Side-chain changes in a nanobody against a bacterial UPF0251 protein

The target was the bacterial UPF0251 protein C0613_03205: MPRPKKKRCCKGTFAGKAFKPTQIPMDELTKTNLFDDEVEALRLCDVEGHTQEQAGRLMGVSRGTVQRILTSARKKTASAIVHGEALILTDS

The starting design was a 116-residue nanobody: QVQLQESGGGLVQAGGSLRLSCAASGNTSGIAAMGWYRQAPGKEREFVAGIFRSRIDYADSVKGRFTISRDNAKNTVYLQMNSLKPEDTAVYYCAAYKSLTRSQYWGQGTQVTVSS

Structure prediction before any mutation:
């Protein structure tokens, strides 16, 4: 009777693709999805130092759309740190 | 390597329509984005429309007139261009992006000319 929709099944699904506080089980955490475009905008702009215009050119979106995506991504990331939430990296 | 081939450009009267196609071939796995840019003589290349994963975006100047779509089975992206204006005259370029390698690929471009 191993699995019963237990955390093992869900943990396996999120292993290596979620960030969370260590001492609280996933099912007790507020979860926030960080989508592929948000991760890409963070990578290009905040990790690799591209301008929002350059990132838009690569991603095939306008600079204004990069700005909106990045604002959302930064807020989600900061909120997870400040409030102890889980970030779930979601493939779209 | 990814090769991009645009087609569908030409001469059209103001108010008319054109449909551009861009077929990707070669090592197409991992393409995260495809889109269209344009360059008028003496101007910088500008974003027109694009698809990143499931997100579609348009430049403000073409919203409501242009529609981007794709056929994943054919690795092809289309740009339906309606209500064309002389200001839309440009060379239209297709671009593709692989996020894993941060590699960008460009087509050779197709001329769109809108006469008044």
């Amino acid at each position: 009777m191993p699995r019963p929709k237990k955390k093992r099944c869900c943990k396996g699904t999120f292993a290596g693709k979620a960030f969370k506080p260590t001492q609280i089980p996933m099912d007790e955490l507020t979860k926030t999805n960080l989508f592929d475009d948000e991760v890409e905008a963070l990578r290009l702009c905040d990790v690799e130092g591209h301008t929002q215009e350059q990132a838009g050119r690569l991603m095939g979106v306008s600079r204004g759309t990069v700005q909106r995506i990045l604002t959302s991504a930064r807020k989600k990331t900061a909120s997870a740190i400040v409030h102890g939430e889980a970030l779930i990296l979601t493939d779209s | 390597q990814v090769q991009l081939q645009e087609s569908g450009g030409g001469l059209v009267q103001a108010g008319g329509s054109l449909r551009l196609s861009c077929a990707a071939s070669g090592n197409t796995s991992g393409i995260a984005a495809m889109g269209w840019y344009r360059q008028a003589p003496g101007k910088e290349r500008e974003f027109v429309a694009g698809i990143f994963r499931s997100r579609i975006d348009y430049a403000d100047s073409v919203k409501g007139r242009f529609t981007i779509s794709r056929d994943n089975a054919k690795n092809t992206v289309y740009l339906q261009m309606n209500s064309l204006k002389p200001e839309d005259t440009a060379v239209y370029y297709c671009a593709a992006y692989k996020s894993l390698t941060r590699s960008q690929y460009w087509g050779q471009g197709t001329q769109v000319t809108v006469s008044s």

Residues are numbered sequentially along each chain, without an antibody numbering scheme. All structures and binding effects here came from computation rather than measurement.

The nanobody sat against a largely helical surface. In CDR2, F52 lay against target D37, E40 and M59, R53 and R55 formed salt bridges with target D36 and D37, and D57 hydrogen-bonded to target S62 and T65. In CDR3, Y97 hydrogen-bonded to target E40, R102 paired with target E48, and Q104 touched target L58. Framework residues Y37 and F47 met target R57 and G60 to S62, respectively. Each step mutated the nanobody and was compared with the parent sequence, the best design up to that point.

Step 1. A32K+A33S+R53S was predicted to boost binding. In CDR1, K32 formed a salt bridge with target D36, where alanine had made no steady contact, and S33 replaced packing against target M59 with a hydrogen bond to its backbone. Position 53 exchanged its salt bridge to D36 for a hydrogen bond. Giving that acid two partners may have helped. This variant became the parent sequence.

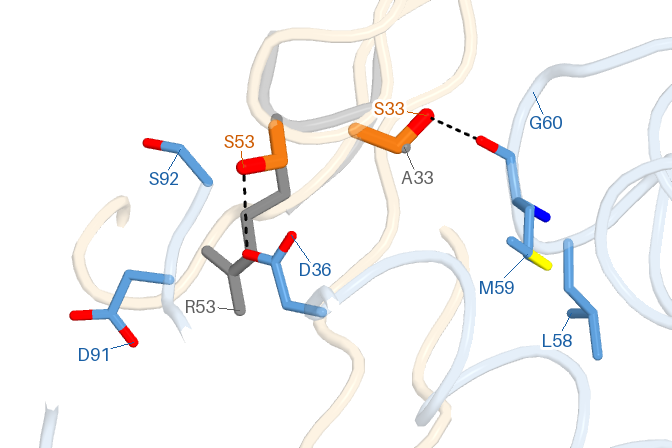
R53S and A33S near target D36 and M59, with old side chains gray, new ones orange and target residues blue. In every panel, a dashed line is a polar contact in that particular model; the description keeps to bonds found in a majority of the models.

Step 2. With F52G+D57E+S99G, computed binding went down sharply, and the nanobody could not be placed reliably. Glycine removed the ring lying against target D36, D37, E40 and M59. Glutamate kept the charge at 57, but its extra length may have disturbed the hydrogen bonds to target S62 and T65. S99 had only grazed the target. The parent sequence stayed.

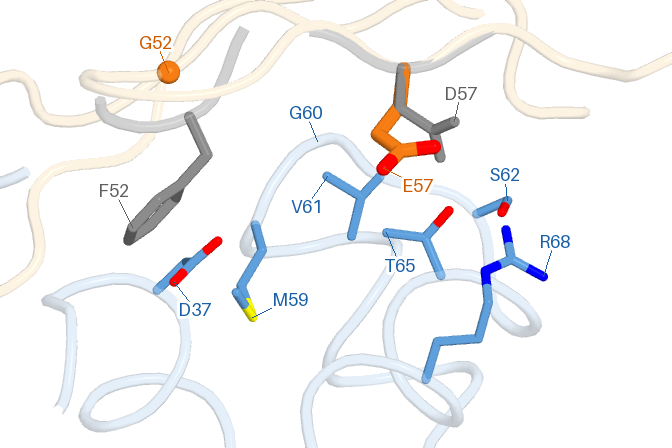
D57E and F52G, laid onto the earlier design's pose, near target D37, M59, S62 and T65.

Step 3. I51V+F52I was predicted to diminish binding greatly, leaving no dependable model of the complex. I51 had merely brushed target G60, so F52I was the likelier cause. Isoleucine is hydrophobic too, but its branched shape cannot reproduce a flat aromatic face. Both mutations were discarded.

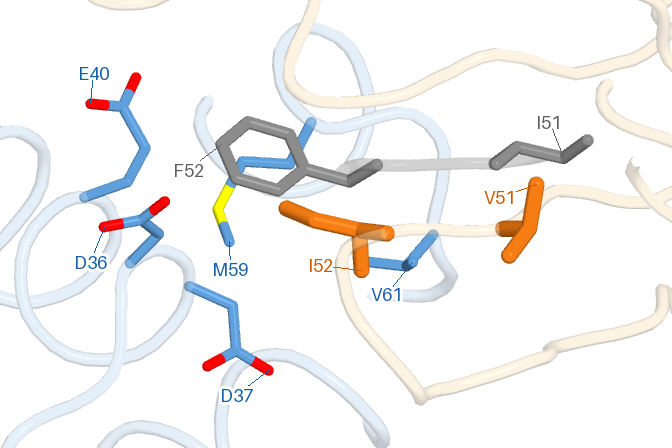
F52I and I51V near target D36, D37, E40 and M59.

Step 4. Computed binding fell steeply for S53N+D57Y, which was dropped. Its placement was uncertain, but the old contacts offered a clue: the compact D57 had bonded to target T65 and to both the side chain and backbone of S62, a network that bulky tyrosine could hardly copy. Asparagine might also have altered the bond from 53 to target D36.

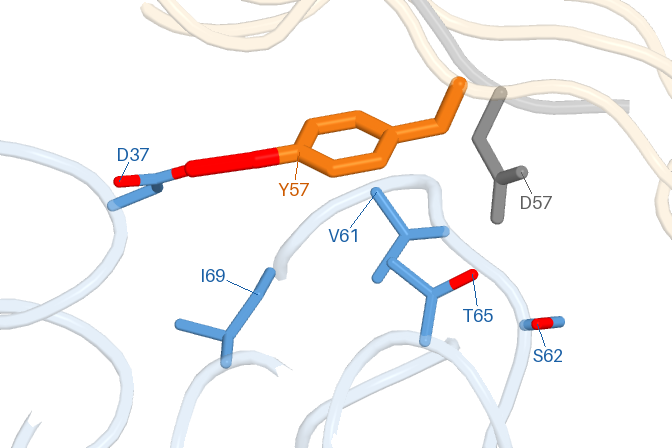
D57Y near target V61, S62 and T65.

Step 5. G50H+R55I+R102K was predicted to diminish binding severely, with no clear docking position. Histidine added bulk close to target G60, and isoleucine could not keep the salt bridge from 55 to target D37. Lysine preserved the positive charge facing target E48. The three effects could not be separated, and none of the mutations was kept.

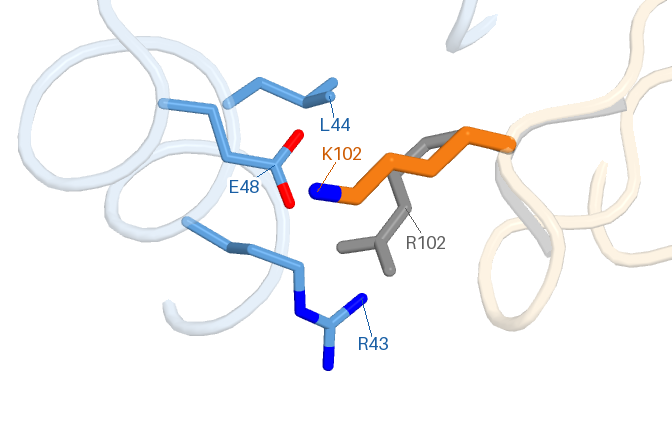
R102K, laid onto the earlier design's pose, beside target R43, L44 and E48.

Step 6. For F52Y+Y97H, computed binding went far down and the binding geometry became uncertain. Position 52 gained a hydroxyl, while position 97 lost the long phenolic side chain that had hydrogen-bonded to target E40 and rested against L58. Histidine may have been too short to do both. The parent sequence was unchanged.

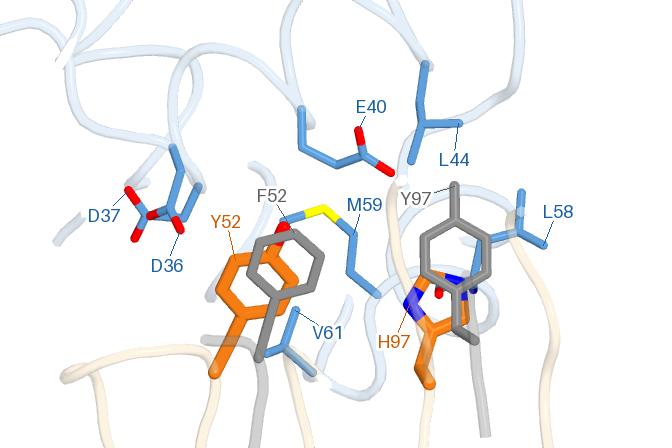
F52Y and Y97H near target D37, E40, L58 and M59.

Step 7. Computed binding went up with L100R+R102M. R102 had formed a salt bridge with target E48, but also sat close to the like-charged R43. M102 nestled against R43, L44 and E48 without that repulsion, which plausibly outweighed the lost bridge. R100 skimmed R43, where leucine had made no steady contact, and the nanobody's S99 gained a backbone hydrogen bond to R43. Both mutations entered the parent sequence.

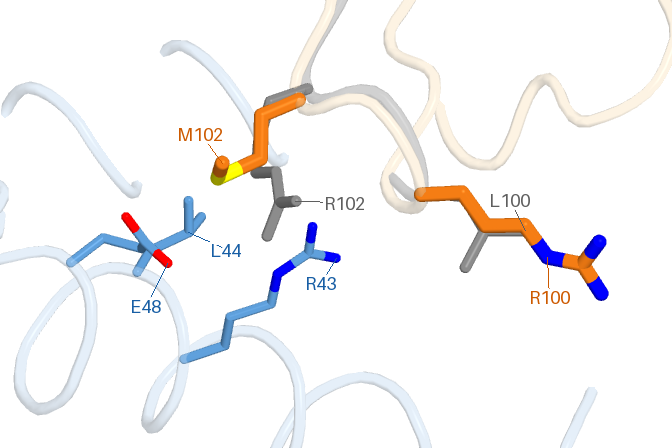
R102M and L100R beside target R43, L44 and E48.

Step 8. K32A+S33G+Q104H was predicted to diminish binding heavily and yielded no trustworthy arrangement. It removed the charge paired with target D36 and the serine side chain beside target M59, and replaced the glutamine bonded to the backbone of target R57. The two CDR1 truncations could have loosened that loop's hold. The variant was set aside.

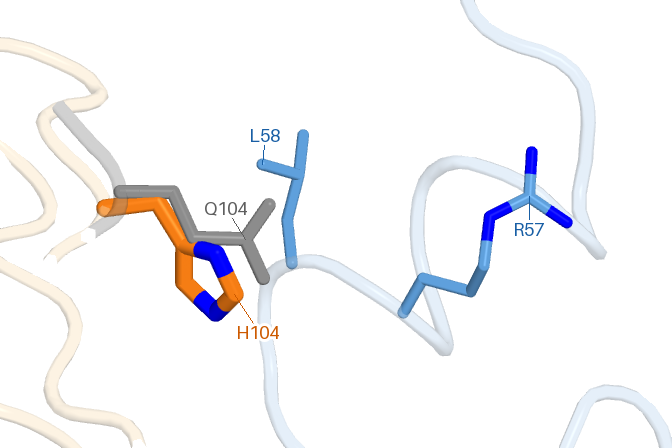
Q104H beside target R57 and L58.

Step 9. S33M+Q104L was predicted to boost binding, and became the parent sequence. Both positions gave up hydrogen bonds to the target backbone. M33 instead lay against target M59 and G60, while L104 kept the contact with target L58. Burying nonpolar surface here was probably worth more than bonds for which water could compete.

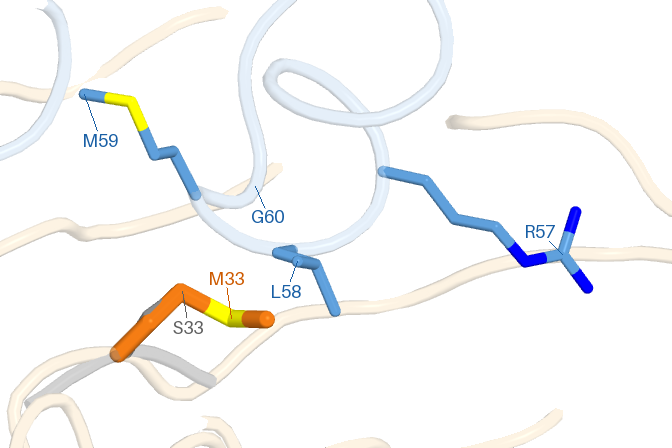
S33M beside target L58, M59 and G60.

Step 10. S54R+Y97Q sent computed binding sharply down. R54 made fuller contact with target S92, and the nanobody's M102 reached target H50, but Q97 only grazed target E40, R43 and L58. Losing tyrosine's hydrogen bond and ring packing seemed the likely cost, consistent with step 6. Neither mutation was retained.

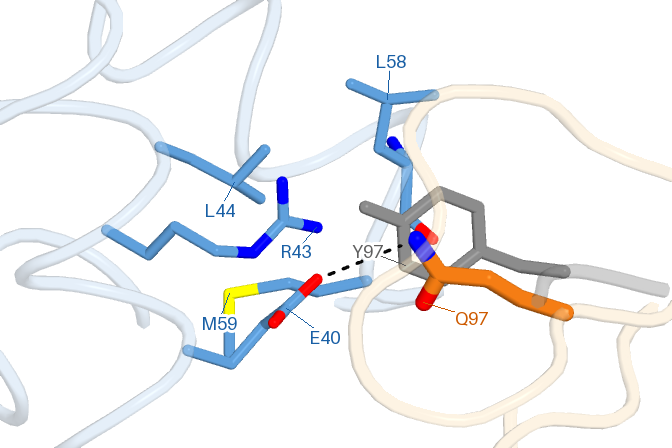
Y97Q near target E40, R43 and L58.

Step 11. G50A+L104M was predicted to diminish binding greatly, and its position on the target was unresolved. Methionine remained a nonpolar option for target L58, while alanine added just a methyl group near target G60. The old contacts did not explain so large a loss, though together with step 5 it hinted that position 50 had little room. The parent sequence stood.

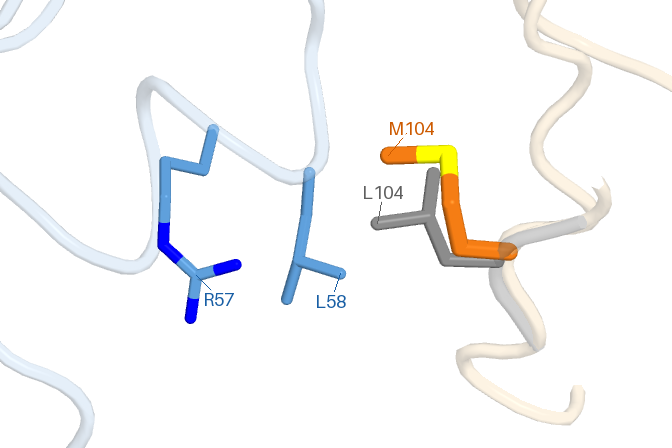
L104M beside target R57 and L58.

Step 12. Computed binding dropped a long way with M33G+S53G+S103E, which was rejected. G33 no longer held target M59 and G60, and G53 lost the hydrogen bond to target D36. Position 103 made no steady contact before or after, so the two vacated sites offered the simplest explanation.

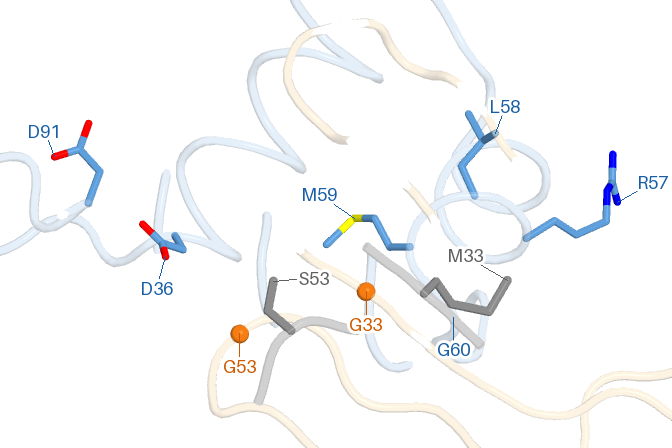
M33G and S53G near target D36, M59 and G60.

Step 13. S53R+S54T left computed binding about the same, so the parent sequence remained. R53 restored the original salt bridge with target D36 in place of serine's hydrogen bond, and T54 lost a faint contact with target S92. Either partner seemed to suit D36, suggesting that the gain in step 1 owed more to CDR1.

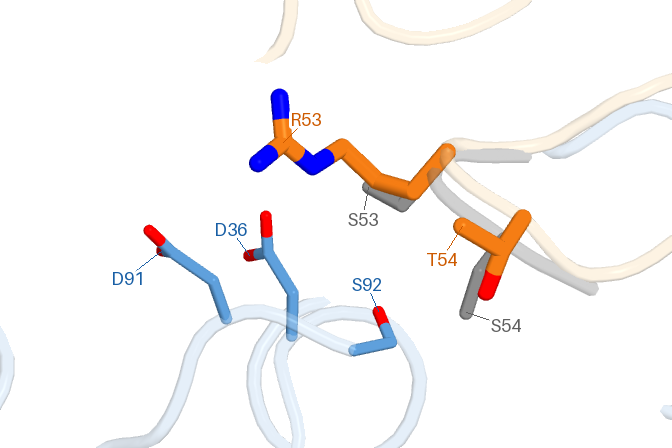
S53R and S54T near target D36 and S92.

Step 14. M33G+S99A+L104Q was predicted to diminish binding markedly. G33 scarcely reached target M59, and A99 still touched target E40 but lost the hydrogen bonds to E40 and R43. Q104 regained its bond to the backbone of target R57, which apparently could not compensate. The variant went no further.

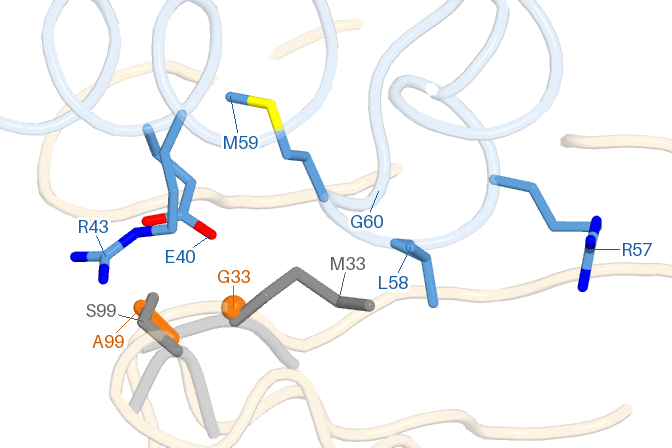
M33G and S99A near target E40, R43, M59 and G60.

Step 15. With D57T+S99E, computed binding plunged and no convincing complex emerged. Threonine removed the carboxylate that had engaged target S62 and T65. Glutamate put a negative charge where serine had hydrogen-bonded to target E40, inviting repulsion. Either could have been responsible, and both were dropped.

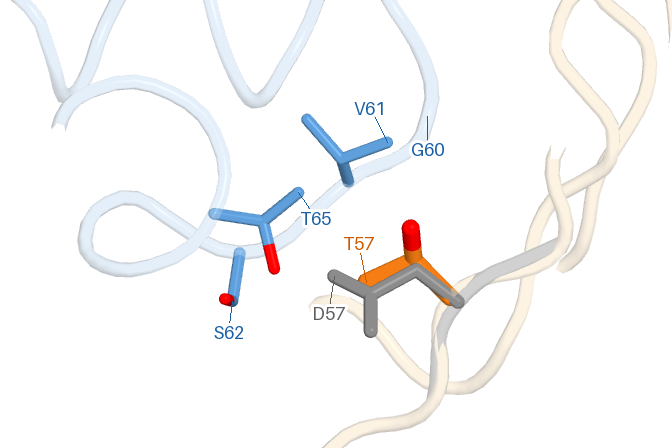
D57T, laid onto the earlier design's pose, near target V61, S62 and T65.

Step 16. M33G+S99A+M102L was predicted to diminish binding by a wide margin and was not kept. G33 lost its target contacts. A99 retained the backbone bond to target R43 but lacked the hydroxyl for E40. L102 touched target E48 but no longer L44, perhaps for want of methionine's reach, and the nanobody's F52 lost contact with target D36.

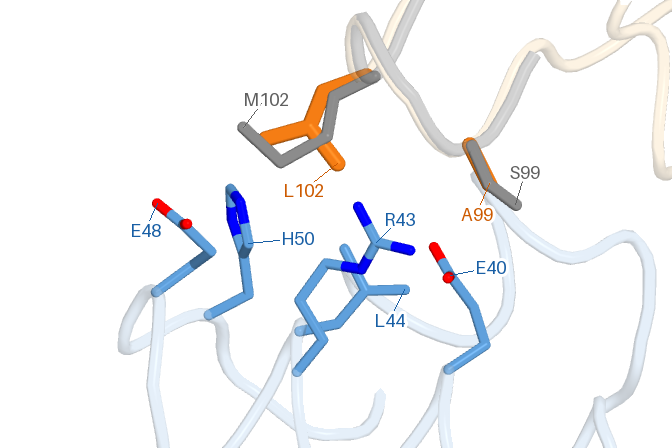
M102L and S99A near target E40, R43, L44 and E48.

Step 17. Computed binding went down steeply for F52L+R55M, whose orientation was uncertain. Leucine removed the aromatic ring, as the mutations at 52 in steps 2 and 3 had. Methionine might have mimicked arginine's packing against target T65 and I69, but not its salt bridge with D37. The parent sequence was retained.

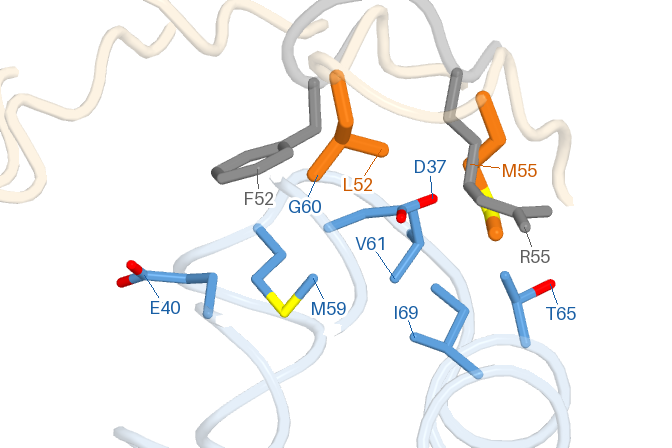
F52L and R55M, laid onto the earlier design's pose, near target D37, M59, T65 and I69.

Step 18. F52Y+L104F was predicted to leave binding essentially unchanged and was not adopted. Y52 touched the same target residues as phenylalanine, D36, D37, E40 and M59, and F104 still met target L58. Tyrosine therefore seemed acceptable at 52, pointing to Y97H as the likelier problem in step 6.

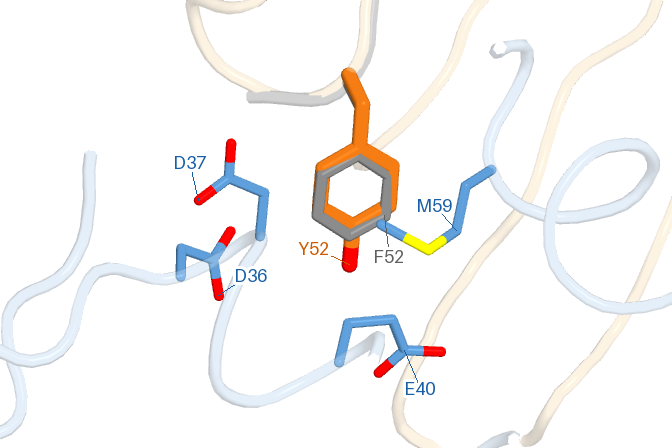
F52Y beside target D36, D37, E40 and M59.

The best design came from step 9 and carried A32K+A33M+R53S+L100R+R102M+Q104L. It was predicted to bind far better than the starting design, with moderate confidence in its modelled interface.

Final sequence: QVQLQESGGGLVQAGGSLRLSCAASGNTSGIKMMGWYRQAPGKEREFVAGIFSSRIDYADSVKGRFTISRDNAKNTVYLQMNSLKPEDTAVYYCAAYKSRTMSLYWGQGTQVTVSS

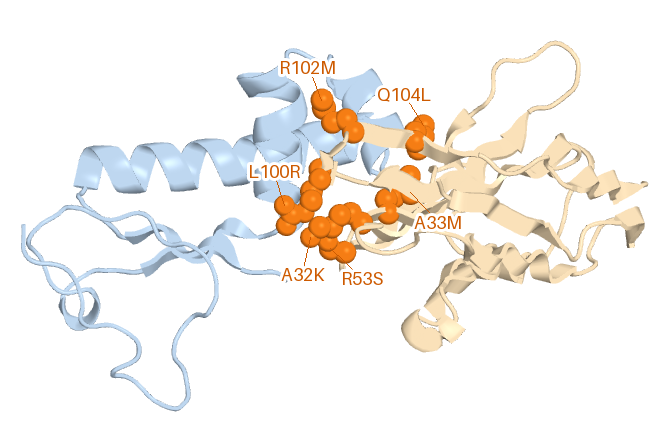
The final complex, with the target pale blue, the nanobody pale orange and side chains that differ from the start as orange spheres.

Because every step combined mutations, the preferences at single positions remained inferences. At the core, the predictions favored an aromatic ring at nanobody position 52 against target D37, E40 and M59, aspartate at 57 for target S62 and T65, and tyrosine at 97 for target E40 and L58. Framework Y37 and F47 also contributed contacts but were never varied.

For the target's acids, the predictions favored positive or hydrogen-bonding partners: lysine at 32 and serine or arginine at 53 for D36, arginine at 55 for D37, and serine at 99 for E40. Elsewhere they favored nonpolar side chains: methionine at 33 for target M59 and G60, methionine at 102 for target L44 and E48, and leucine or phenylalanine at 104 for target L58. They argued against glycine at 33, any side chain at 50, a nonaromatic residue at 52, replacing D57, R55 or Y97, and placing an acid at 99 or a positive charge at 102, where each would face a like charge on the target.